The target was a YraN family protein from Marinicella, with the sequence: MGTIHRWLRDCLAQISSRWGRSAQDLSQWAITSGQQAERAAELYLRRQGLSTLERNFNTPMGEIDLIMRQGEHLVFIEVKYRQQTDWASALETVTWAKQQRIIKAAKQYLQRHRQHQVLACRFDVLGIDCVDGCNQFKWVQHAFE

The starting design was a 69-residue minibinder, with the sequence: MTPAEAERREDELIELVERDPLTPEEAARGVGEFAEEVLARPPDPNDPNGRALISAIFTLGESALAELQ

Here is the predicted structure of the unmutated complex.
Amino acid sequence: MGTIHRWLRDCLAQISSRWGRSAQDLSQWAITSGQQAERAAELYLRRQGLSTLERNFNTPMGEIDLIMRQGEHLVFIEVKYRQQTDWASALETVTWAKQQRIIKAAKQYLQRHRQHQVLACRFDVLGIDCVDGCNQFKWVQHAFE
Amino acid sequence: MTPAEAERREDELIELVERDPLTPEEAARGVGEFAEEVLARPPDPNDPNGRALISAIFTLGESALAELQ
Repeated sequence: MGTIHRWLRDCLAQISSRWGRSAQDLSQWAITSGQQAERAAELYLRRQGLSTLERNFNTPMGEIDLIMRQGEHLVFIEVKYRQQTDWASALETVTWAKQQRIIKAAKQYLQRHRQHQVLACRFDVLGIDCVDGCNQFKWVQHAFE
Repeated sequence: MTPAEAERREDELIELVERDPLTPEEAARGVGEFAEEVLARPPDPNDPNGRALISAIFTLGESALAELQ
């Protein structure tokens, strides 16, 4: 409903204004399971043969959770963490807007690391579901372009 | 808002969003009520329980907004 959407958006804007931080900063204030998820994803992918090039690459236009190399591929990875009872099932894909932000950040990464421009680029999503205290990994290669 | 209140309200917020079934409108309405509460009775900015509650409200609120679109 447009009325509920507008109301909640206004509430969240007031929270952001009152506590003096960007929306992204507030989301990271108590993201303990999210940080653990990114580390678990890195370790999982390293066991699959990938090597880490950079973590948490941030630009004004976007951010990338993990940048890794797999053979002749430069792999930009979005990590998603969900608990079984979380409503985030409707958010199971990376939105178009998020995809564009990741793509923009990847272009800036390549500008800073010209030695990697010869590699084929790939955008992956690694999902982590915590079910009964166990992490279950779902690696979607070539999730978007 | 006191640290004990912030801790209790975060637990209640998590219980709300973990309900099954839960419609996007129910989630948005519930999270919005928690958001109005902390705006009216702000937790101490130095209280870790208050910061956790605010972060949870914001994170779940952003998720609820995305679900409504």

In the starting complex, binder helices 2 and 3 lay against a largely hydrophobic target surface formed by Ile4, Trp7, Leu8, Cys11, Leu12, Ile15, Trp19, Leu26 and Trp29. All structures and binding effects reported here were predicted by computation, not measured in a laboratory.

Relative to the starting design, mutating Gly32 to Leu and Ile57 to Phe seemed to disfavor predicted complex formation. Gly32 in helix 2 had grazed target Trp7, Leu8 and Cys11, and Ile57 in helix 3 had grazed Leu12 and Ile15. The variant could not be placed reliably, perhaps because one or both larger side chains crowded the interface.

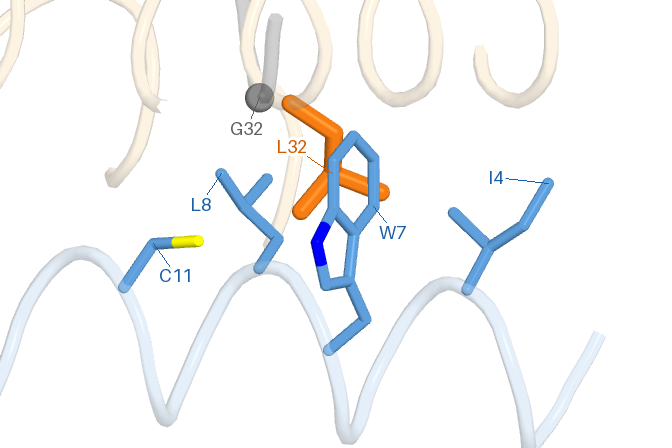
Gly32 to Leu is shown near target Trp7, Leu8 and Cys11, with the old residue in gray, the new in orange and the target in blue. Throughout, dashed lines are the polar contacts of just the one model drawn; a bond that most other predictions lack is treated as absent in the text.

Arg51 to Thr and Phe58 to Tyr, both in helix 3, gave a variant predicted to bind about as tightly as the starting design. Thr51 preserved packing on target Trp29, while Tyr58 kept Leu12 and Leu26 but lost Ala23. The binder shifted, and its Glu18 formed a salt bridge with target Arg55, possibly offsetting that loss.

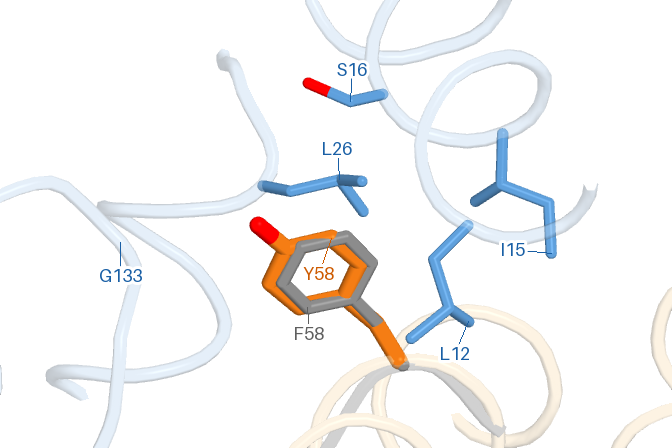
Phe58 to Tyr is shown with target Leu12, Ile15 and Leu26.

The end of helix 3 was changed by mutating Glu67 to Lys and Leu68 to Phe, with no net effect on predicted binding. Neither Glu67 nor Lys67 held a stable contact, and Phe68 rested on target His5 as Leu68 had.

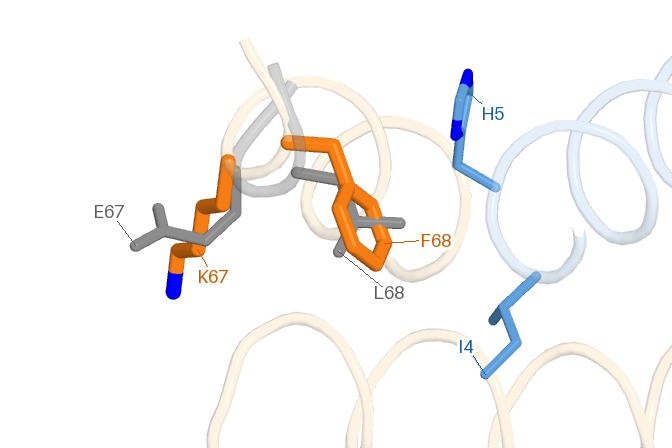
Glu67 to Lys and Leu68 to Phe are shown with target Ile4 and His5.

Mutating Leu60 to Tyr and Ser63 to Ala appeared to leave modelled complex formation essentially unaffected. Neither original helix 3 residue had engaged the target consistently, nor did Ala63. Tyr60 reached target Arg39 as the binder shifted, without evident benefit.

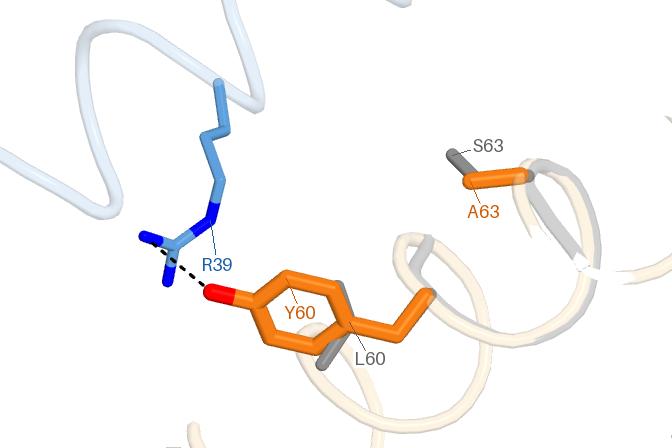
Leu60 to Tyr and Ser63 to Ala are shown with target Arg39.

Pro21 to Ala and Ser63 to Val produced a tighter predicted binder, which replaced the starting design as the running best. Loop position 21 had no stable contact before or after. Val63, unlike serine, packed against target Tyr44, Arg47 and Phe137, suggesting that a branched nonpolar group suited these rings and the arginine's aliphatic stem. Binder Val17 also gained a backbone hydrogen bond to Arg47, although some packing on Cys11, Ile15 and Ala23 was lost. Neither mutation was tested alone.

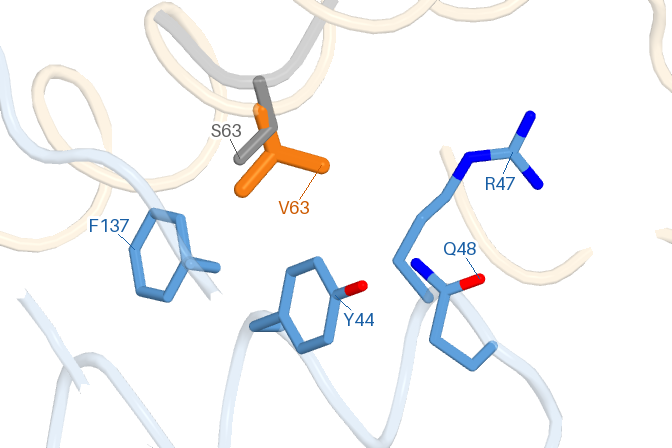
Ser63 to Val is shown with target Tyr44, Arg47 and Phe137.

The binder was next changed by mutating Ile14 to Trp and Leu65 to Asn, and predicted binding was severely impaired. Ile14 in helix 1 had contacted target Leu43, and Leu65 in helix 3 had contacted His5, Leu8 and Arg9. No reliable complex emerged. Tryptophan may have been too bulky, or asparagine too polar to replace leucine's packing.

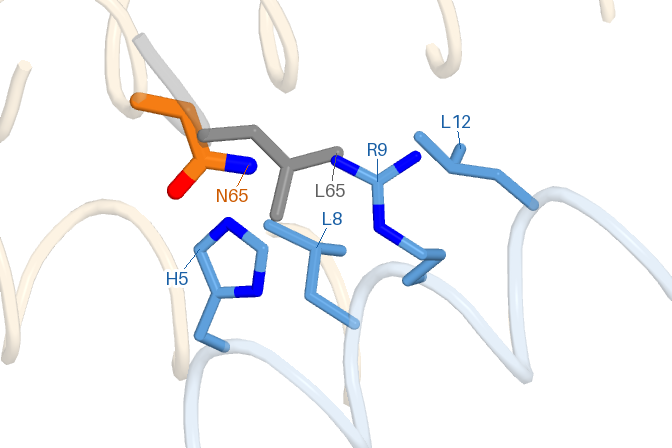
Leu65 to Asn is shown with target His5, Leu8, Arg9 and Leu12.

Relative to the running best, Gly32 to Glu with Glu36 to Thr seemed to strongly disfavor predicted complex formation. Glu36 had hydrogen-bonded to target Trp7 and packed on Trp7 and Cys11, beside the close approach of Gly32. The variant's position was uncertain. Threonine was probably too short for that bond, and Glu32 would have brought bulk and charge to a nonpolar patch.

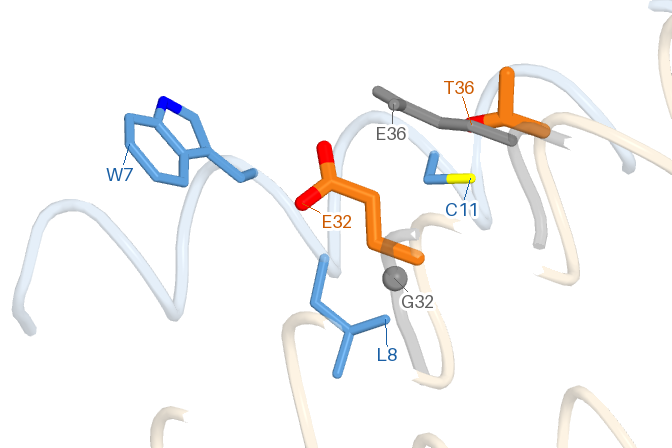
Gly32 to Glu and Glu36 to Thr are shown with target Trp7, Leu8 and Cys11.

Gly50 to Ala and Ala64 to Pro gave a far looser predicted binder, without a dependable binding orientation. Gly50 had made no lasting contact, and Ala64 had only brushed target Leu8, so lost contacts explained little. Proline lacks a backbone amide hydrogen and may have distorted helix 3.

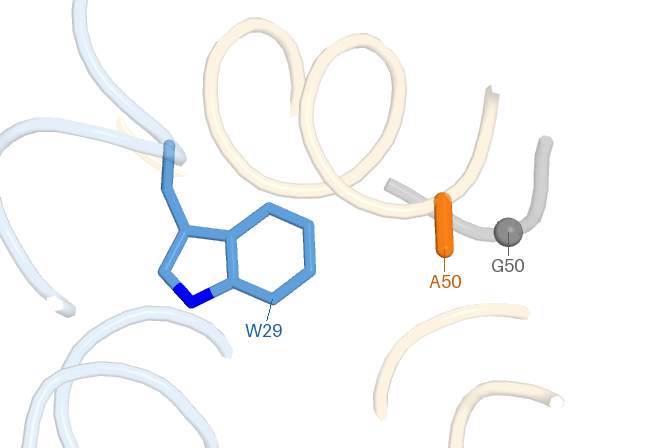
Gly50 to Ala is shown near target Trp29.

Mutating Ala27 to Phe and Arg51 to Leu enhanced predicted binding, and the variant became the running best. Phe27 in helix 2 packed on target Arg47, which alanine had scarcely reached, consistent with the favorable pairing of aromatic rings with arginine. Leu51 gave up Arg51's hydrogen bond to target Gln28 and its packing on Trp29. Binder Ala35 and Val38 regained Cys11 and Ile15, respectively, so the gain could not be assigned to one contact.

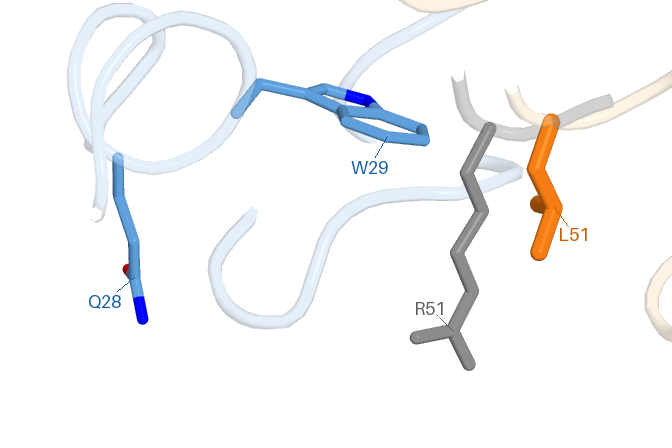
Arg51 to Leu is shown with target Gln28 and Trp29.

Val17 to Gln with Phe58 to Leu appeared to disfavor modelled complex formation. Val17 in helix 1 had packed on target Arg46 and Arg47, which the polar glutamine only skimmed. Leu58 retained Leu12 and Trp29 and exchanged Ala30 for Ile15, but may have filled the space less fully than a ring.

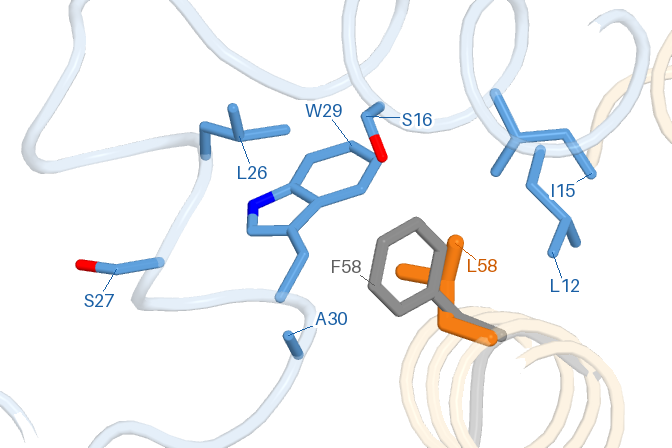
Phe58 to Leu is shown with target Leu12, Ile15, Trp29 and Ala30.

The variant carrying Glu10 to Lys and Val63 to Thr was predicted to bind far more loosely than the running best. Charge reversal in helix 1 removed Glu10's salt bridge with target Arg39. Thr63, similar to valine in shape but polar, lost Tyr44 and Arg47 and kept only marginal contact with Phe137. Binder Thr59 also lost Leu43. Either mutation could have driven the decline.

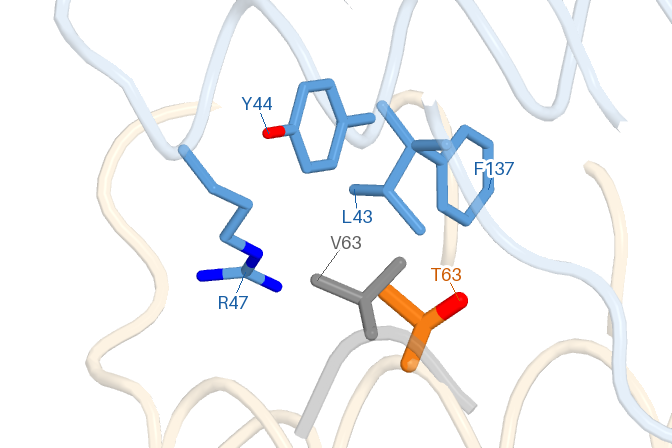
Val63 to Thr is shown with target Tyr44, Arg47 and Phe137.

The binder was changed by mutating Val31 to Ile and Ser55 to Leu. Predicted binding was enhanced, making this the running best. Ile31 in helix 2 grazed target Leu8 as valine had. Leu55 in helix 3 packed on Trp29 and Gln36, where serine had by then held no stable contact. Covering the indole with a nonpolar side chain was the likelier source of the gain, which came despite Val63 losing target Phe137.

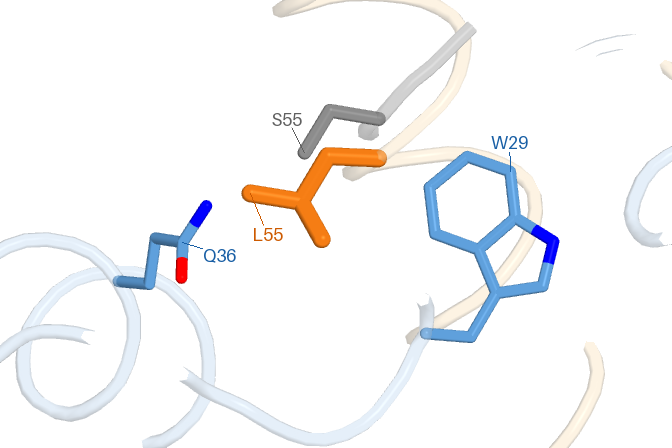
Ser55 to Leu is shown with target Trp29 and Gln36.

Asp11 to Glu with Gly50 to Ala seemed to leave predicted complex formation unaffected. Neither position engaged the target consistently, before or after. This tolerance of Ala50 pointed to Pro64 as the cause of the earlier loss, although the surrounding sequence had since changed.

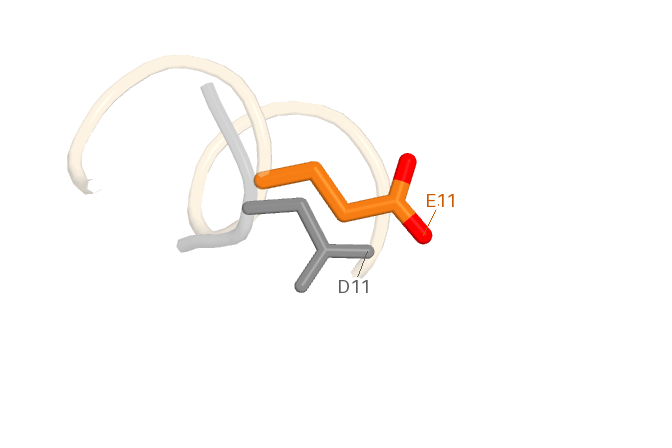
Asp11 to Glu is shown, with no target residue close enough to be drawn.

Asp11 to Glu with Glu62 to Pro yielded a much looser predicted binder. Glu11 again made no stable contact and had just been tolerated, implicating the proline. Glu62 had hydrogen-bonded to the backbone and side chain of target Asn135. Pro62 lost both bonds, only brushed Leu12 and Asn135, and probably strained helix 3.

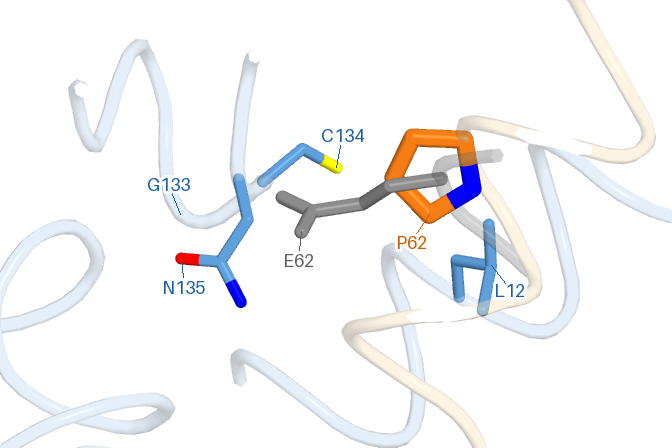
Glu62 to Pro is shown with target Leu12 and Asn135.

Mutating Leu39 to Tyr and Glu67 to Ser severely impaired predicted binding. Leu39 in helix 2 had packed on target Cys11, Gln14 and Ile15. Tyr39 kept Gln14 and reached Arg18, adding a backbone hydrogen bond, but left the two nonpolar residues. Glu67, uninvolved in the starting design, had since acquired packing and a salt bridge with target Arg47, both of which Ser67 lost.

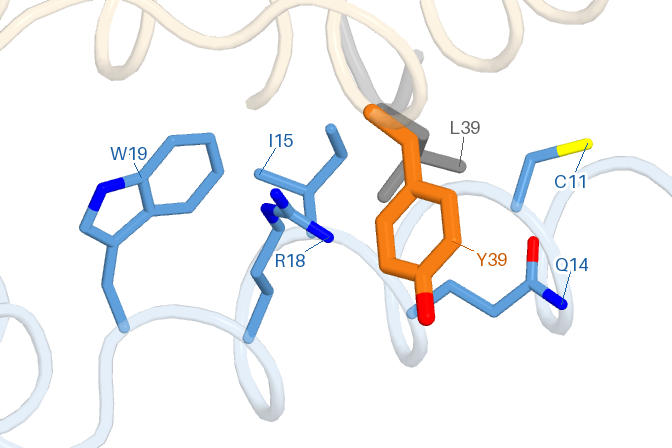
Leu39 to Tyr is shown with target Cys11, Gln14, Ile15 and Arg18.

Relative to the running best, reverting Phe27 to Ala and Leu55 to Ser seemed to disfavor predicted complex formation. Ala27 hardly reached target Arg47, Ser55 lost Trp29 and Gln36, and binder Val17 no longer packed on Arg46 and Arg47. Because Ile31 and Leu51 remained, the result supported a contribution from Phe27, Leu55 or both.

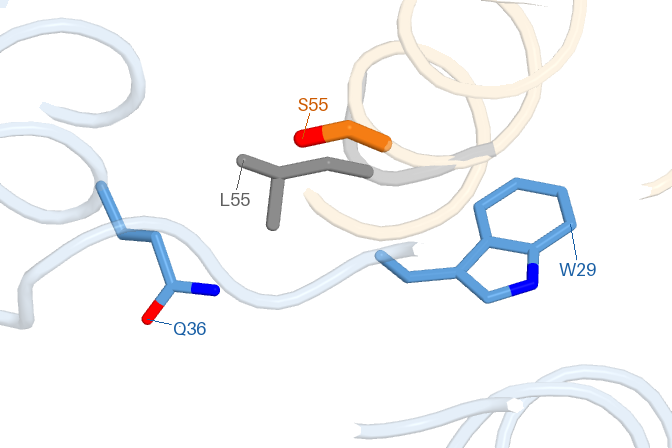
Leu55 to Ser is shown with target Trp29 and Gln36.

Phe27 to Ala with Val63 to Asp gave a variant predicted to bind far more loosely. Both positions lost their packing on target Arg47, the binder shifted, and Asp63 only grazed Arg46. The decline exceeded that of the previous Ala27 variant, suggesting that position 63 needed nonpolar packing more than a charge complementary to the arginines.

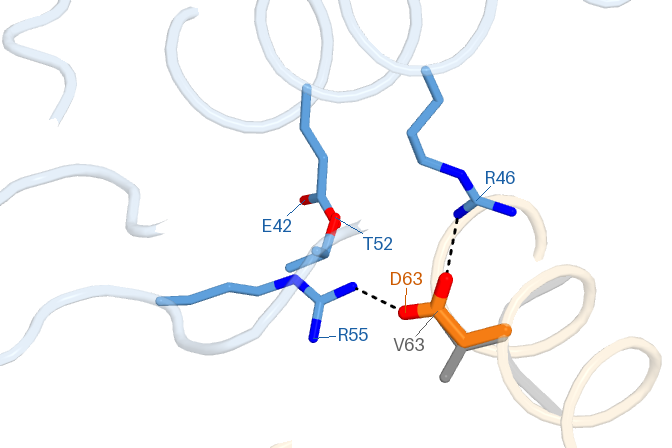
Val63 to Asp is shown with target Glu42, Arg46 and Arg55.

Helix 3 was changed by mutating Ala56 to Ser and Phe58 to Tyr, which impaired predicted binding. Ser56 lightly contacted target Arg39 as well as Leu43, which alanine had grazed. Tyr58 kept Leu12 but exchanged Trp29 for Ile15 and Ser16. Since Tyr58 had appeared in a neutral variant earlier, the cost may have come from Ser56 or from losing the Trp29 contact that Phe58 had since acquired.

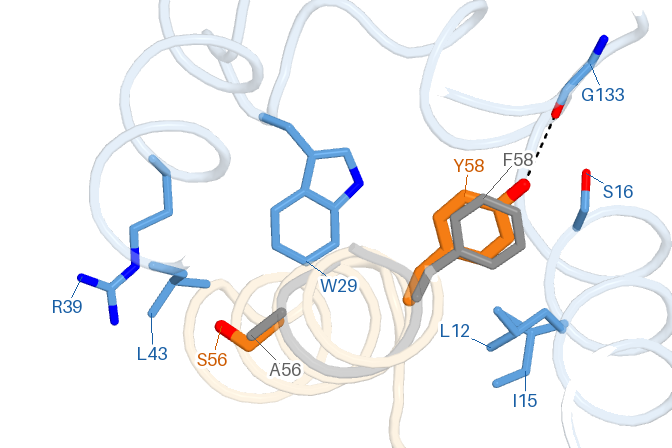
Ala56 to Ser and Phe58 to Tyr are shown with target Leu12, Ile15, Trp29, Arg39 and Leu43.

The best design overall carried Pro21 to Ala, Ala27 to Phe, Val31 to Ile, Arg51 to Leu, Ser55 to Leu and Ser63 to Val. It had a confidently modelled interface and was predicted to bind far better than the starting design. Its sequence was: MTPAEAERREDELIELVERDALTPEEFARGIGEFAEEVLARPPDPNDPNGLALILAIFTLGEVALAELQ

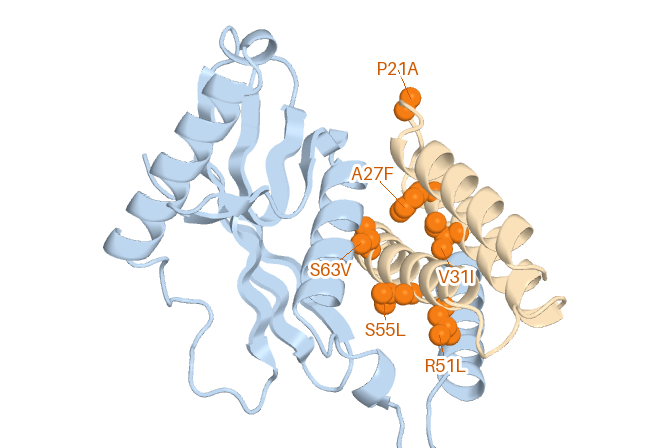
The final complex is shown with the target in pale blue, the binder in pale orange and the mutated side chains as orange spheres.

With the caveat that mutations came in pairs, the predictions favored nonpolar coverage of two target regions. On the hydrophobic face, binder Leu39 covered Cys11 and Ile15, Leu55 and Phe58 covered Trp29, and Leu65 met Leu8 and Leu12. Around target Arg47, the favored residues were an aromatic at binder position 27 and valines at 17 and 63. Glutamates supplied polar anchors, with binder Glu10 and Glu67 pairing with target Arg39 and Arg47, and Glu36 and Glu62 hydrogen-bonding to Trp7 and Asn135. The predictions argued against bulk at binder position 32, polar replacements for Val17, Val63 or Leu65, removal of those glutamates, and proline within helix 3.